Student: The target is 4-diphosphocytidyl-2-C-methyl-D-erythritol kinase from Piscirickettsiaceae.

Target sequence: MLNVTGQRADGYHELQTVFQLIAISDWLNFTPTKTGKVELNCSSVALANENNIVMRAAKLLQQYSACDLGVDIVLKKILPMGAGLGGGSSDAATTLVVLNALWGLGYSLQQLAELGVTLGADVPIFVLGESAWAEGIGDEITPMALPENWFVVVNSEHHCSTREVFSHNSLTRDNSAITIRDFLGGQQENVCLPVVREMNRELDGIYRQFAEFSKVYMTGTGSSMFAKCGTRQEAVTLSEQLPDSWAKWAVKGVNKSPLQMSLKQFLCRKDVTFVELE

Starting minibinder sequence: MRRERLGNLSPEELKELAEEIMEELGFDLEDVDIDVYEDPEEGYQILILWIKEDGSFGFFRNPKEDYDSSETYEDLVEALEMLKEERRRKRQ

Predicted complex (target, then binder):
Amino acid sequence: MLNVTGQRADGYHELQTVFQLIAISDWLNFTPTKTGKVELNCSSVALANENNIVMRAAKLLQQYSACDLGVDIVLKKILPMGAGLGGGSSDAATTLVVLNALWGLGYSLQQLAELGVTLGADVPIFVLGESAWAEGIGDEITPMALPENWFVVVNSEHHCSTREVFSHNSLTRDNSAITIRDFLGGQQENVCLPVVREMNRELDGIYRQFAEFSKVYMTGTGSSMFAKCGTRQEAVTLSEQLPDSWAKWAVKGVNKSPLQMSLKQFLCRKDVTFVELE
Amino acid sequence: MRRERLGNLSPEELKELAEEIMEELGFDLEDVDIDVYEDPEEGYQILILWIKEDGSFGFFRNPKEDYDSSETYEDLVEALEMLKEERRRKRQ
Repeated sequence: MLNVTGQRADGYHELQTVFQLIAISDWLNFTPTKTGKVELNCSSVALANENNIVMRAAKLLQQYSACDLGVDIVLKKILPMGAGLGGGSSDAATTLVVLNALWGLGYSLQQLAELGVTLGADVPIFVLGESAWAEGIGDEITPMALPENWFVVVNSEHHCSTREVFSHNSLTRDNSAITIRDFLGGQQENVCLPVVREMNRELDGIYRQFAEFSKVYMTGTGSSMFAKCGTRQEAVTLSEQLPDSWAKWAVKGVNKSPLQMSLKQFLCRKDVTFVELE
Repeated sequence: MRRERLGNLSPEELKELAEEIMEELGFDLEDVDIDVYEDPEEGYQILILWIKEDGSFGFFRNPKEDYDSSETYEDLVEALEMLKEERRRKRQ
């Protein structure tokens, strides 16, 4: 769901949206060092560079804290960056949260979430680790419990620029605000969907084919489209009805990330020291 | 057999599998601590990996049920191979 309720004097749109966590992750390993260097070994050669969001997250935290410590990071991508499922933002959030602990920095999750905004609009939700309602420019986050749904997600290589969608004359900008109860009652539309369908024939074509089988929703401003299913079997059946040439996934929604529990268990082990090895 | 999705393994089986792979790759298992956690509310498994010598932290989420996007045996092997190669490179 994405709703636009106004536009601020600085040009940003006022939004209401829902962030749904899903049960997919990449593999990450962090080895703290005293070198002051941030190094990344990534399973995707195209992502093994300074522009990788994981590299950016580690360096951002290092600079923000004035920390002299470094880290060696191993990243195995399970989902490609372009899948529309928030994998990169999740990896960035994991990096912030884990290095905060390994470097002994002591920042709160809220402080890390605020820092993470510069890496991506979605990073704060992954730092907090709970599915949530968001308002304002997407930065006023309220954790919420979502129904246990399954999703069929379709990602297209075609997309509309977020700036172009929000600048488009067809976008309705004065929609009435809705409540969390209204959303749970079925008001779950993305007001950008009609604009994206008008702007991009290929995305409209995907929408039309998908819509033959299910009610279709859109993520954000068009990176992916999805359907909600009540069970795994419904999701698998729906996925099988869609063209095999599409990048598609049947995935379960979850309400909490396991990251904080895993890190707490790690920190409770008395034979582990975070900053003494090199 | 070894191409099965990791979500089909019990926590104990996943831990044993990870230990087997790491031993085959040449890790000293006395230097490794692996913990597998199952969330009773969300129904997924977590593999938490420590290497005591350098204080590293590995994080891996493994959905409990058979999802299309579940990590496979090959994904786990590749991740552990990457870790071993990185540690080898740093010792040179």

Tutor: Every structure and effect on binding described here is a computed prediction, not a laboratory measurement.

Student: In the first round, does D54N strengthen the binder's hold on the target?

Tutor: No, predicted binding stays roughly where it was. Asp and Asn at this binder loop position both rest against the target's Thr31, so the charge seems to matter little. The starting design remains our reference, the best so far, on which each variant is built and judged.

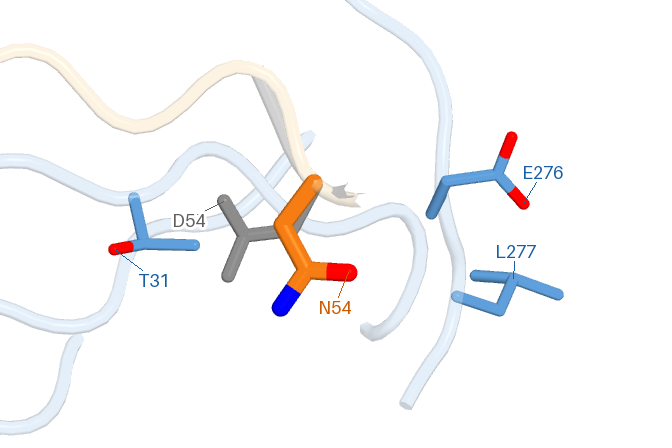
D54N near target Thr31, with the old side chain in gray, the new one in orange and target residues in blue. These views use one predicted model apiece and draw its polar contacts as dashes; the text goes by what most predictions agree on, which may be fewer bonds.

Student: Is binding enhanced by the R61F variant?

Tutor: Yes, it is predicted to be enhanced, and this becomes the reference. On the binder's third strand, Arg61 lies against the target's Ser25 and Pro258, while Phe keeps only the proline contact. An aromatic ring suits proline's nonpolar surface, though the contacts alone don't explain the gain.

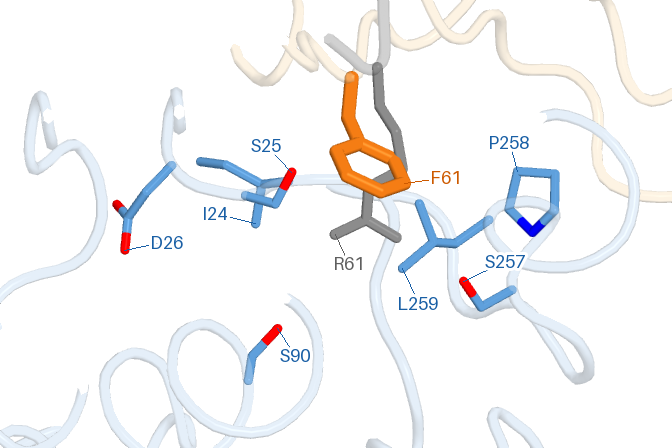
R61F among target Ser25, Asp26, Pro258 and Leu259.

Student: What's the binding outcome of D35E+I46V?

Tutor: A predicted improvement, so both substitutions join the reference. On the binder's first strand, Glu35 keeps the salt bridge to target Arg269 and leans on that residue, where Asp leaned on target Phe266. On the second strand, Ile46 only grazes target Ser262, whereas the smaller Val meets target Pro258. The fit may be closer, but neither change can be credited separately.

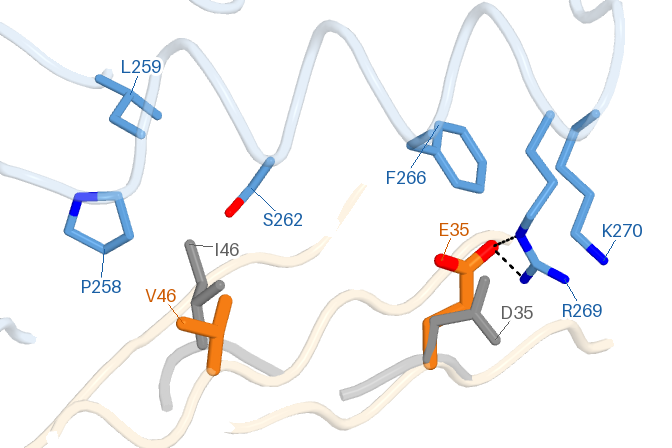
D35E+I46V with target Pro258, Ser262, Phe266 and Arg269.

Student: Does L83W tighten the binder's grip?

Tutor: No, predicted binding gets far weaker. Leu83, on the binder's second helix, sits against target Asn29. With Trp the complex cannot be placed reliably, so there are no new contacts to interpret. The ring may simply be too bulky. Leu stays.

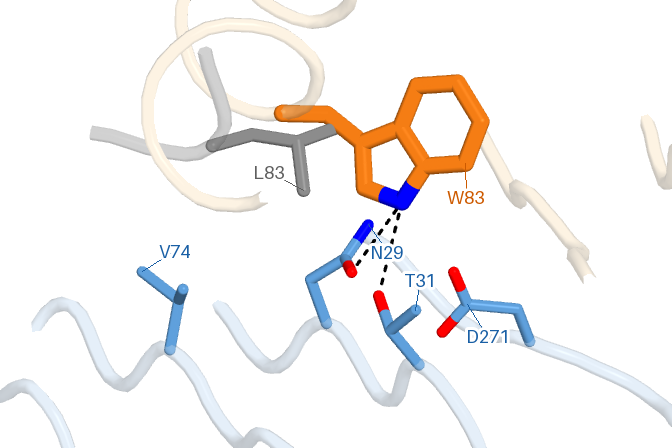
L83W near target Asn29, Thr31 and Val74.

Student: Does the P63M variant enhance binding?

Tutor: No, modelled binding is essentially unaltered. Pro63, on the binder's third strand, touches target Ala23. Met keeps that contact and also reaches target Lys252, but the extra reach brings no evident benefit, and the reference keeps Pro.

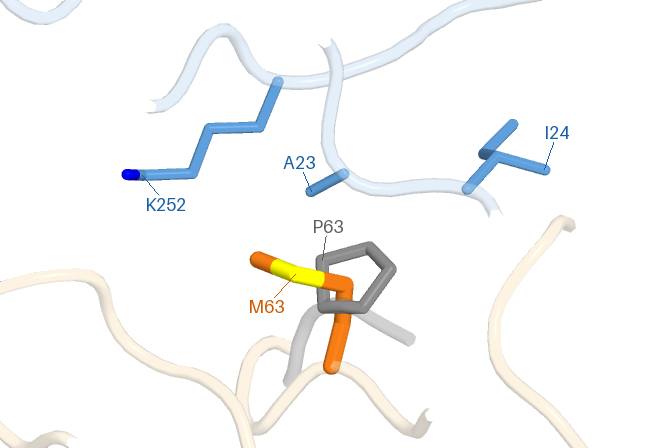
P63M with target Ala23, Ile24 and Lys252.

Student: What happens to binding with F60I+A79R?

Tutor: A large predicted reduction, so neither is kept. The binder's Phe60, on the third strand, and Ala79, on the second helix, both contact target Trp27, and Ala79 also meets target Lys76. The variant has no trustworthy bound arrangement. A long, positive Arg might crowd the tryptophan and repel the lysine, but this round cannot separate the two substitutions.

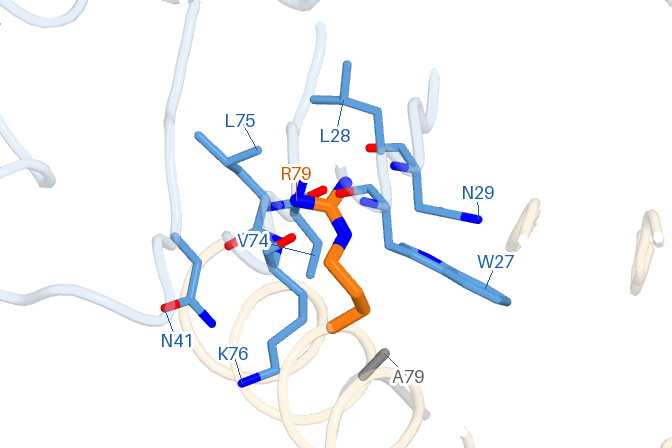
A79R laid onto the reference's pose, near target Trp27, Val74 and Lys76.

Student: Does L83K strengthen the hold on the target?

Tutor: No, computed binding gets far weaker, and the reference stands. Where the binder's Leu83 rests on target Asn29, Lys leaves the placement of the whole binder uncertain. Perhaps a long, charged side chain is hard to accommodate there.

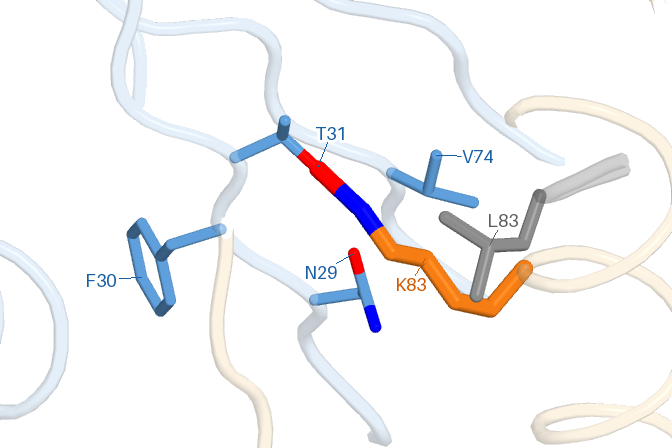
L83K near target Asn29, Thr31 and Val74.

Student: Is binding enhanced by D54Q?

Tutor: No, it is predicted to be diminished, so the binder keeps Asp54. Gln still touches target Thr31, and contacts even appear elsewhere, including binder Tyr37 with target Met261. They don't account for the decline.

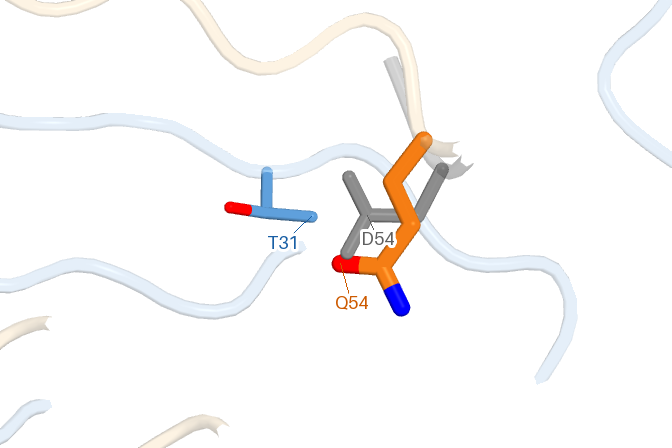
D54Q beside target Thr31.

Student: What's the outcome of E86R?

Tutor: A reduction in predicted binding, so Glu stays. Glu86, on the binder's second helix, sits near the target's negative Glu39 and Asp72. Arg forms salt bridges with both and still touches target Val74, which looks favorable. However, binder Lys90 pairs with those acids from the start, so another positive charge may add little. Binder Glu42 also ends up near target Glu148, a possible repulsion.

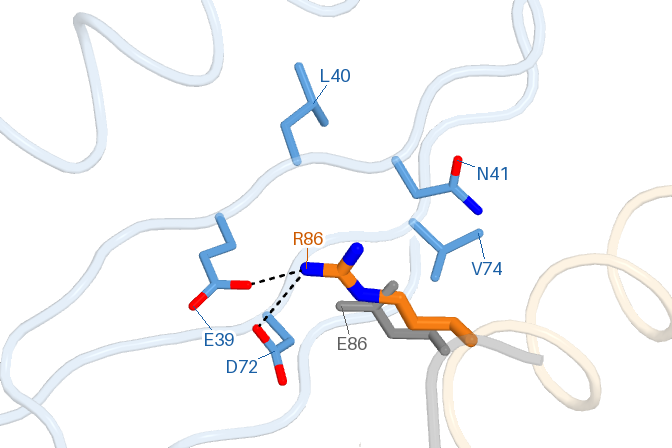
E86R with target Glu39, Asp72 and Val74.

Student: Does G58W make the binder hold on more strongly?

Tutor: No, modelled binding gets far weaker, and Gly is retained. Gly58, on the binder's third strand, only brushes the target's Leu28 and Asn29. Trp presses against that asparagine, while binder Leu83 loses contact with it and binder Glu35 no longer leans on target Arg269. The ring probably disturbs a close fit.

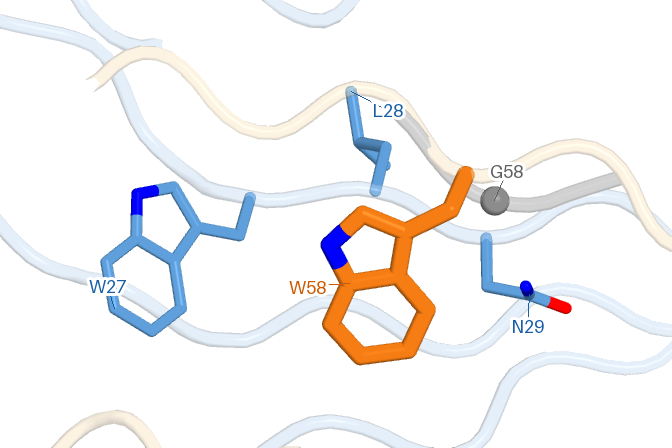
G58W with target Trp27, Leu28 and Asn29.

Student: Is binding enhanced in the L83V variant?

Tutor: No, it is essentially unaltered in the prediction, and the reference keeps Leu. Val preserves the contact with target Asn29. Taken with Trp and Lys, this suggests that the position suits a modest aliphatic side chain.

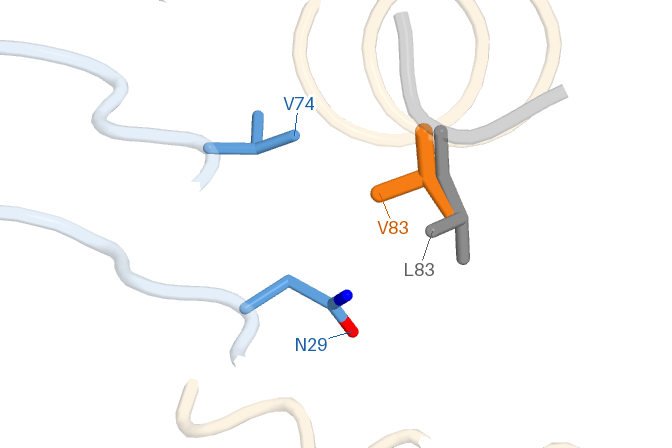
L83V with target Asn29 and Val74.

Student: What does D68S do to binding?

Tutor: No meaningful shift is predicted, so Asp stays. In a binder loop, Asp68 hydrogen-bonds to the backbone of target Ala250, while Ser merely skims that residue and its neighbors. The bond appears dispensable.

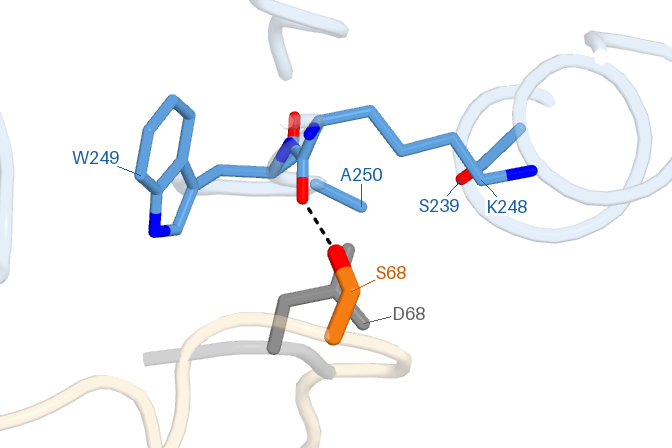
D68S near target Lys248, Trp249 and Ala250.

Student: Does D33L+Y44F strengthen binding?

Tutor: No, predicted binding gets far weaker, and both are dropped. On the binder's first strand, Leu33 rests on target Arg269, which Asp only grazed. On the second, Tyr44 contacts the target's Val254, Lys256 and Pro258 and hydrogen-bonds to the lysine's backbone, whereas Phe retains only the proline contact. Other contacts vanish too, including binder Ile48 with target Ser262. The missing hydroxyl could be responsible, but so could the lost negative charge near the arginine.

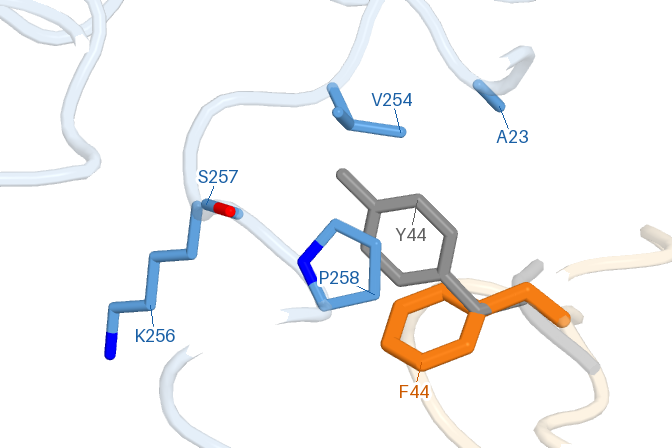
Y44F with target Val254, Lys256 and Pro258.

Student: Is binding enhanced by G58N?

Tutor: No, computed binding is diminished, so the reference is unchanged. Unlike Gly, Asn sits against the target's Trp27 and Asn29 and hydrogen-bonds to the latter. Since Trp fares worse still, the cost of fitting a side chain here probably outweighs its new contacts.

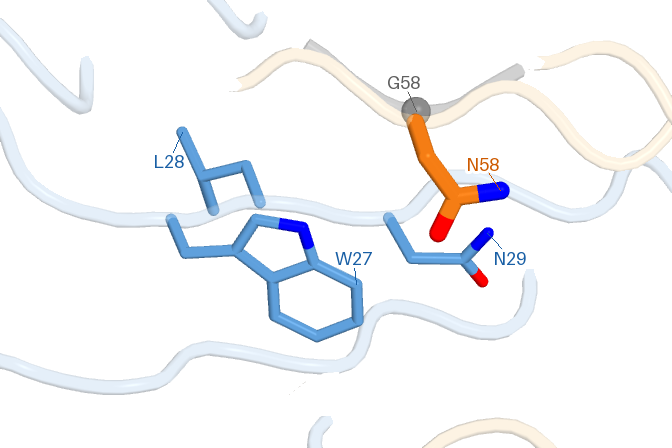
G58N with target Trp27, Leu28 and Asn29.

Student: What's the binding outcome of F59I?

Tutor: A predicted improvement, making this the reference. On the binder's third strand, Ile59 keeps the backbone hydrogen bond to target Leu28 but gives up Phe's contacts with target Pro258 and Leu259. Meanwhile, binder Phe61 trades target Ile24 for Thr94 and gains a backbone hydrogen bond to target Asp26, and binder Tyr44 bonds to the backbone of target Ile24. The smaller, strand-favoring Ile may let the strands pair more fully.

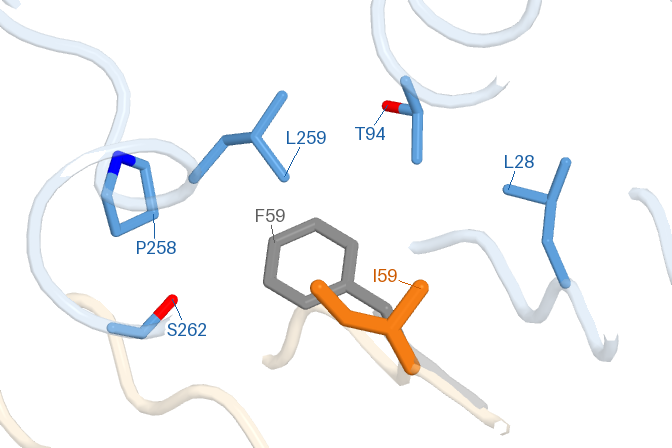
F59I with target Leu28, Thr94, Pro258 and Leu259.

Student: Does F60L strengthen the binder's hold?

Tutor: No, expected binding stays roughly where it was, and Phe remains. Both side chains lie against target Trp27, so an aromatic ring seems optional. That casts suspicion on A79R in the earlier pair, although Leu is not Ile.

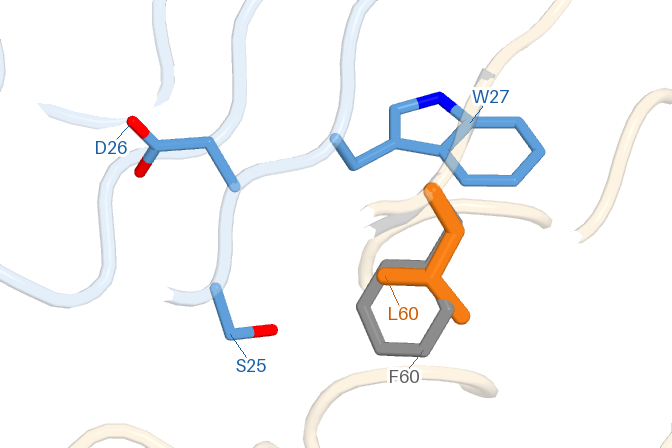
F60L with target Ser25, Asp26 and Trp27.

Student: Is binding enhanced by the F61R variant?

Tutor: No, predicted binding is essentially unaltered, so Phe stays. Arg keeps the backbone bond to target Asp26 and the contact with target Pro258. It exchanges packing on the target's Thr94 and Leu259 for a salt bridge to Asp26 and hydrogen bonds to Ser90 and Thr94. Those polar contacts may compensate, suggesting that Phe's earlier advantage depends on the surrounding residues.

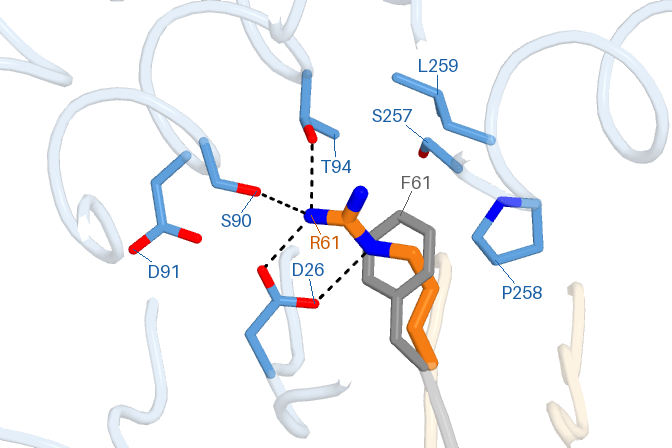
F61R with target Asp26, Ser90, Thr94 and Pro258.

Student: Which design comes out best overall?

Tutor: The one carrying D35E+I46V+F59I+R61F. It is predicted to bind far better than the start, and its interface is modelled with confidence.

Final sequence: MRRERLGNLSPEELKELAEEIMEELGFDLEDVDIEVYEDPEEGYQVLILWIKEDGSFGIFFNPKEDYDSSETYEDLVEALEMLKEERRRKRQ

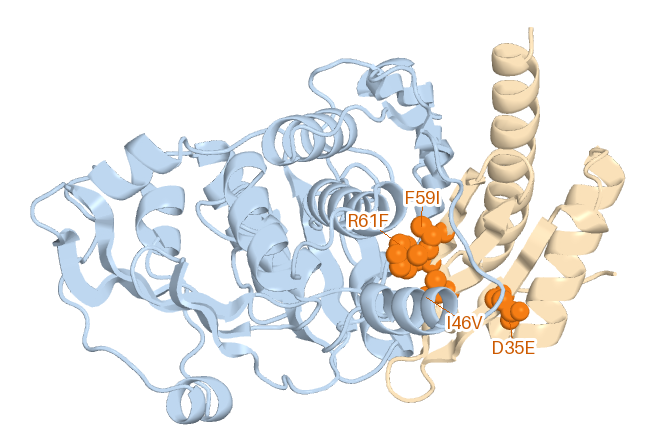
The final complex, with the target in pale blue, the binder in pale orange and side chains that differ from the start as orange spheres.

Student: So what does this target want from a binder?

Tutor: The predictions favor a strand whose positions 57, 59 and 61 pair with the backbone of target Phe30, Leu28 and Asp26. Along it, they prefer Gly at 58 and Ile over Phe at 59. Phe or Leu at 60 covers target Trp27, and in the final setting either Phe or Arg serves at 61.

Beside that strand, they favor binder Glu35 and Val46 as a pair, facing target Arg269 and Pro258, and keeping binder Asp33 and Tyr44 together. On the helix, Leu or Val at 83 suits target Asn29, and the small Ala79 fits against target Trp27.

They disfavor Trp or Asn at binder position 58, Trp or Lys at 83, Gln at 54, Arg at 86, and the pairs F60I+A79R and D33L+Y44F. Overall, a close fit along the paired strands seems to matter more than extra contacts or salt bridges.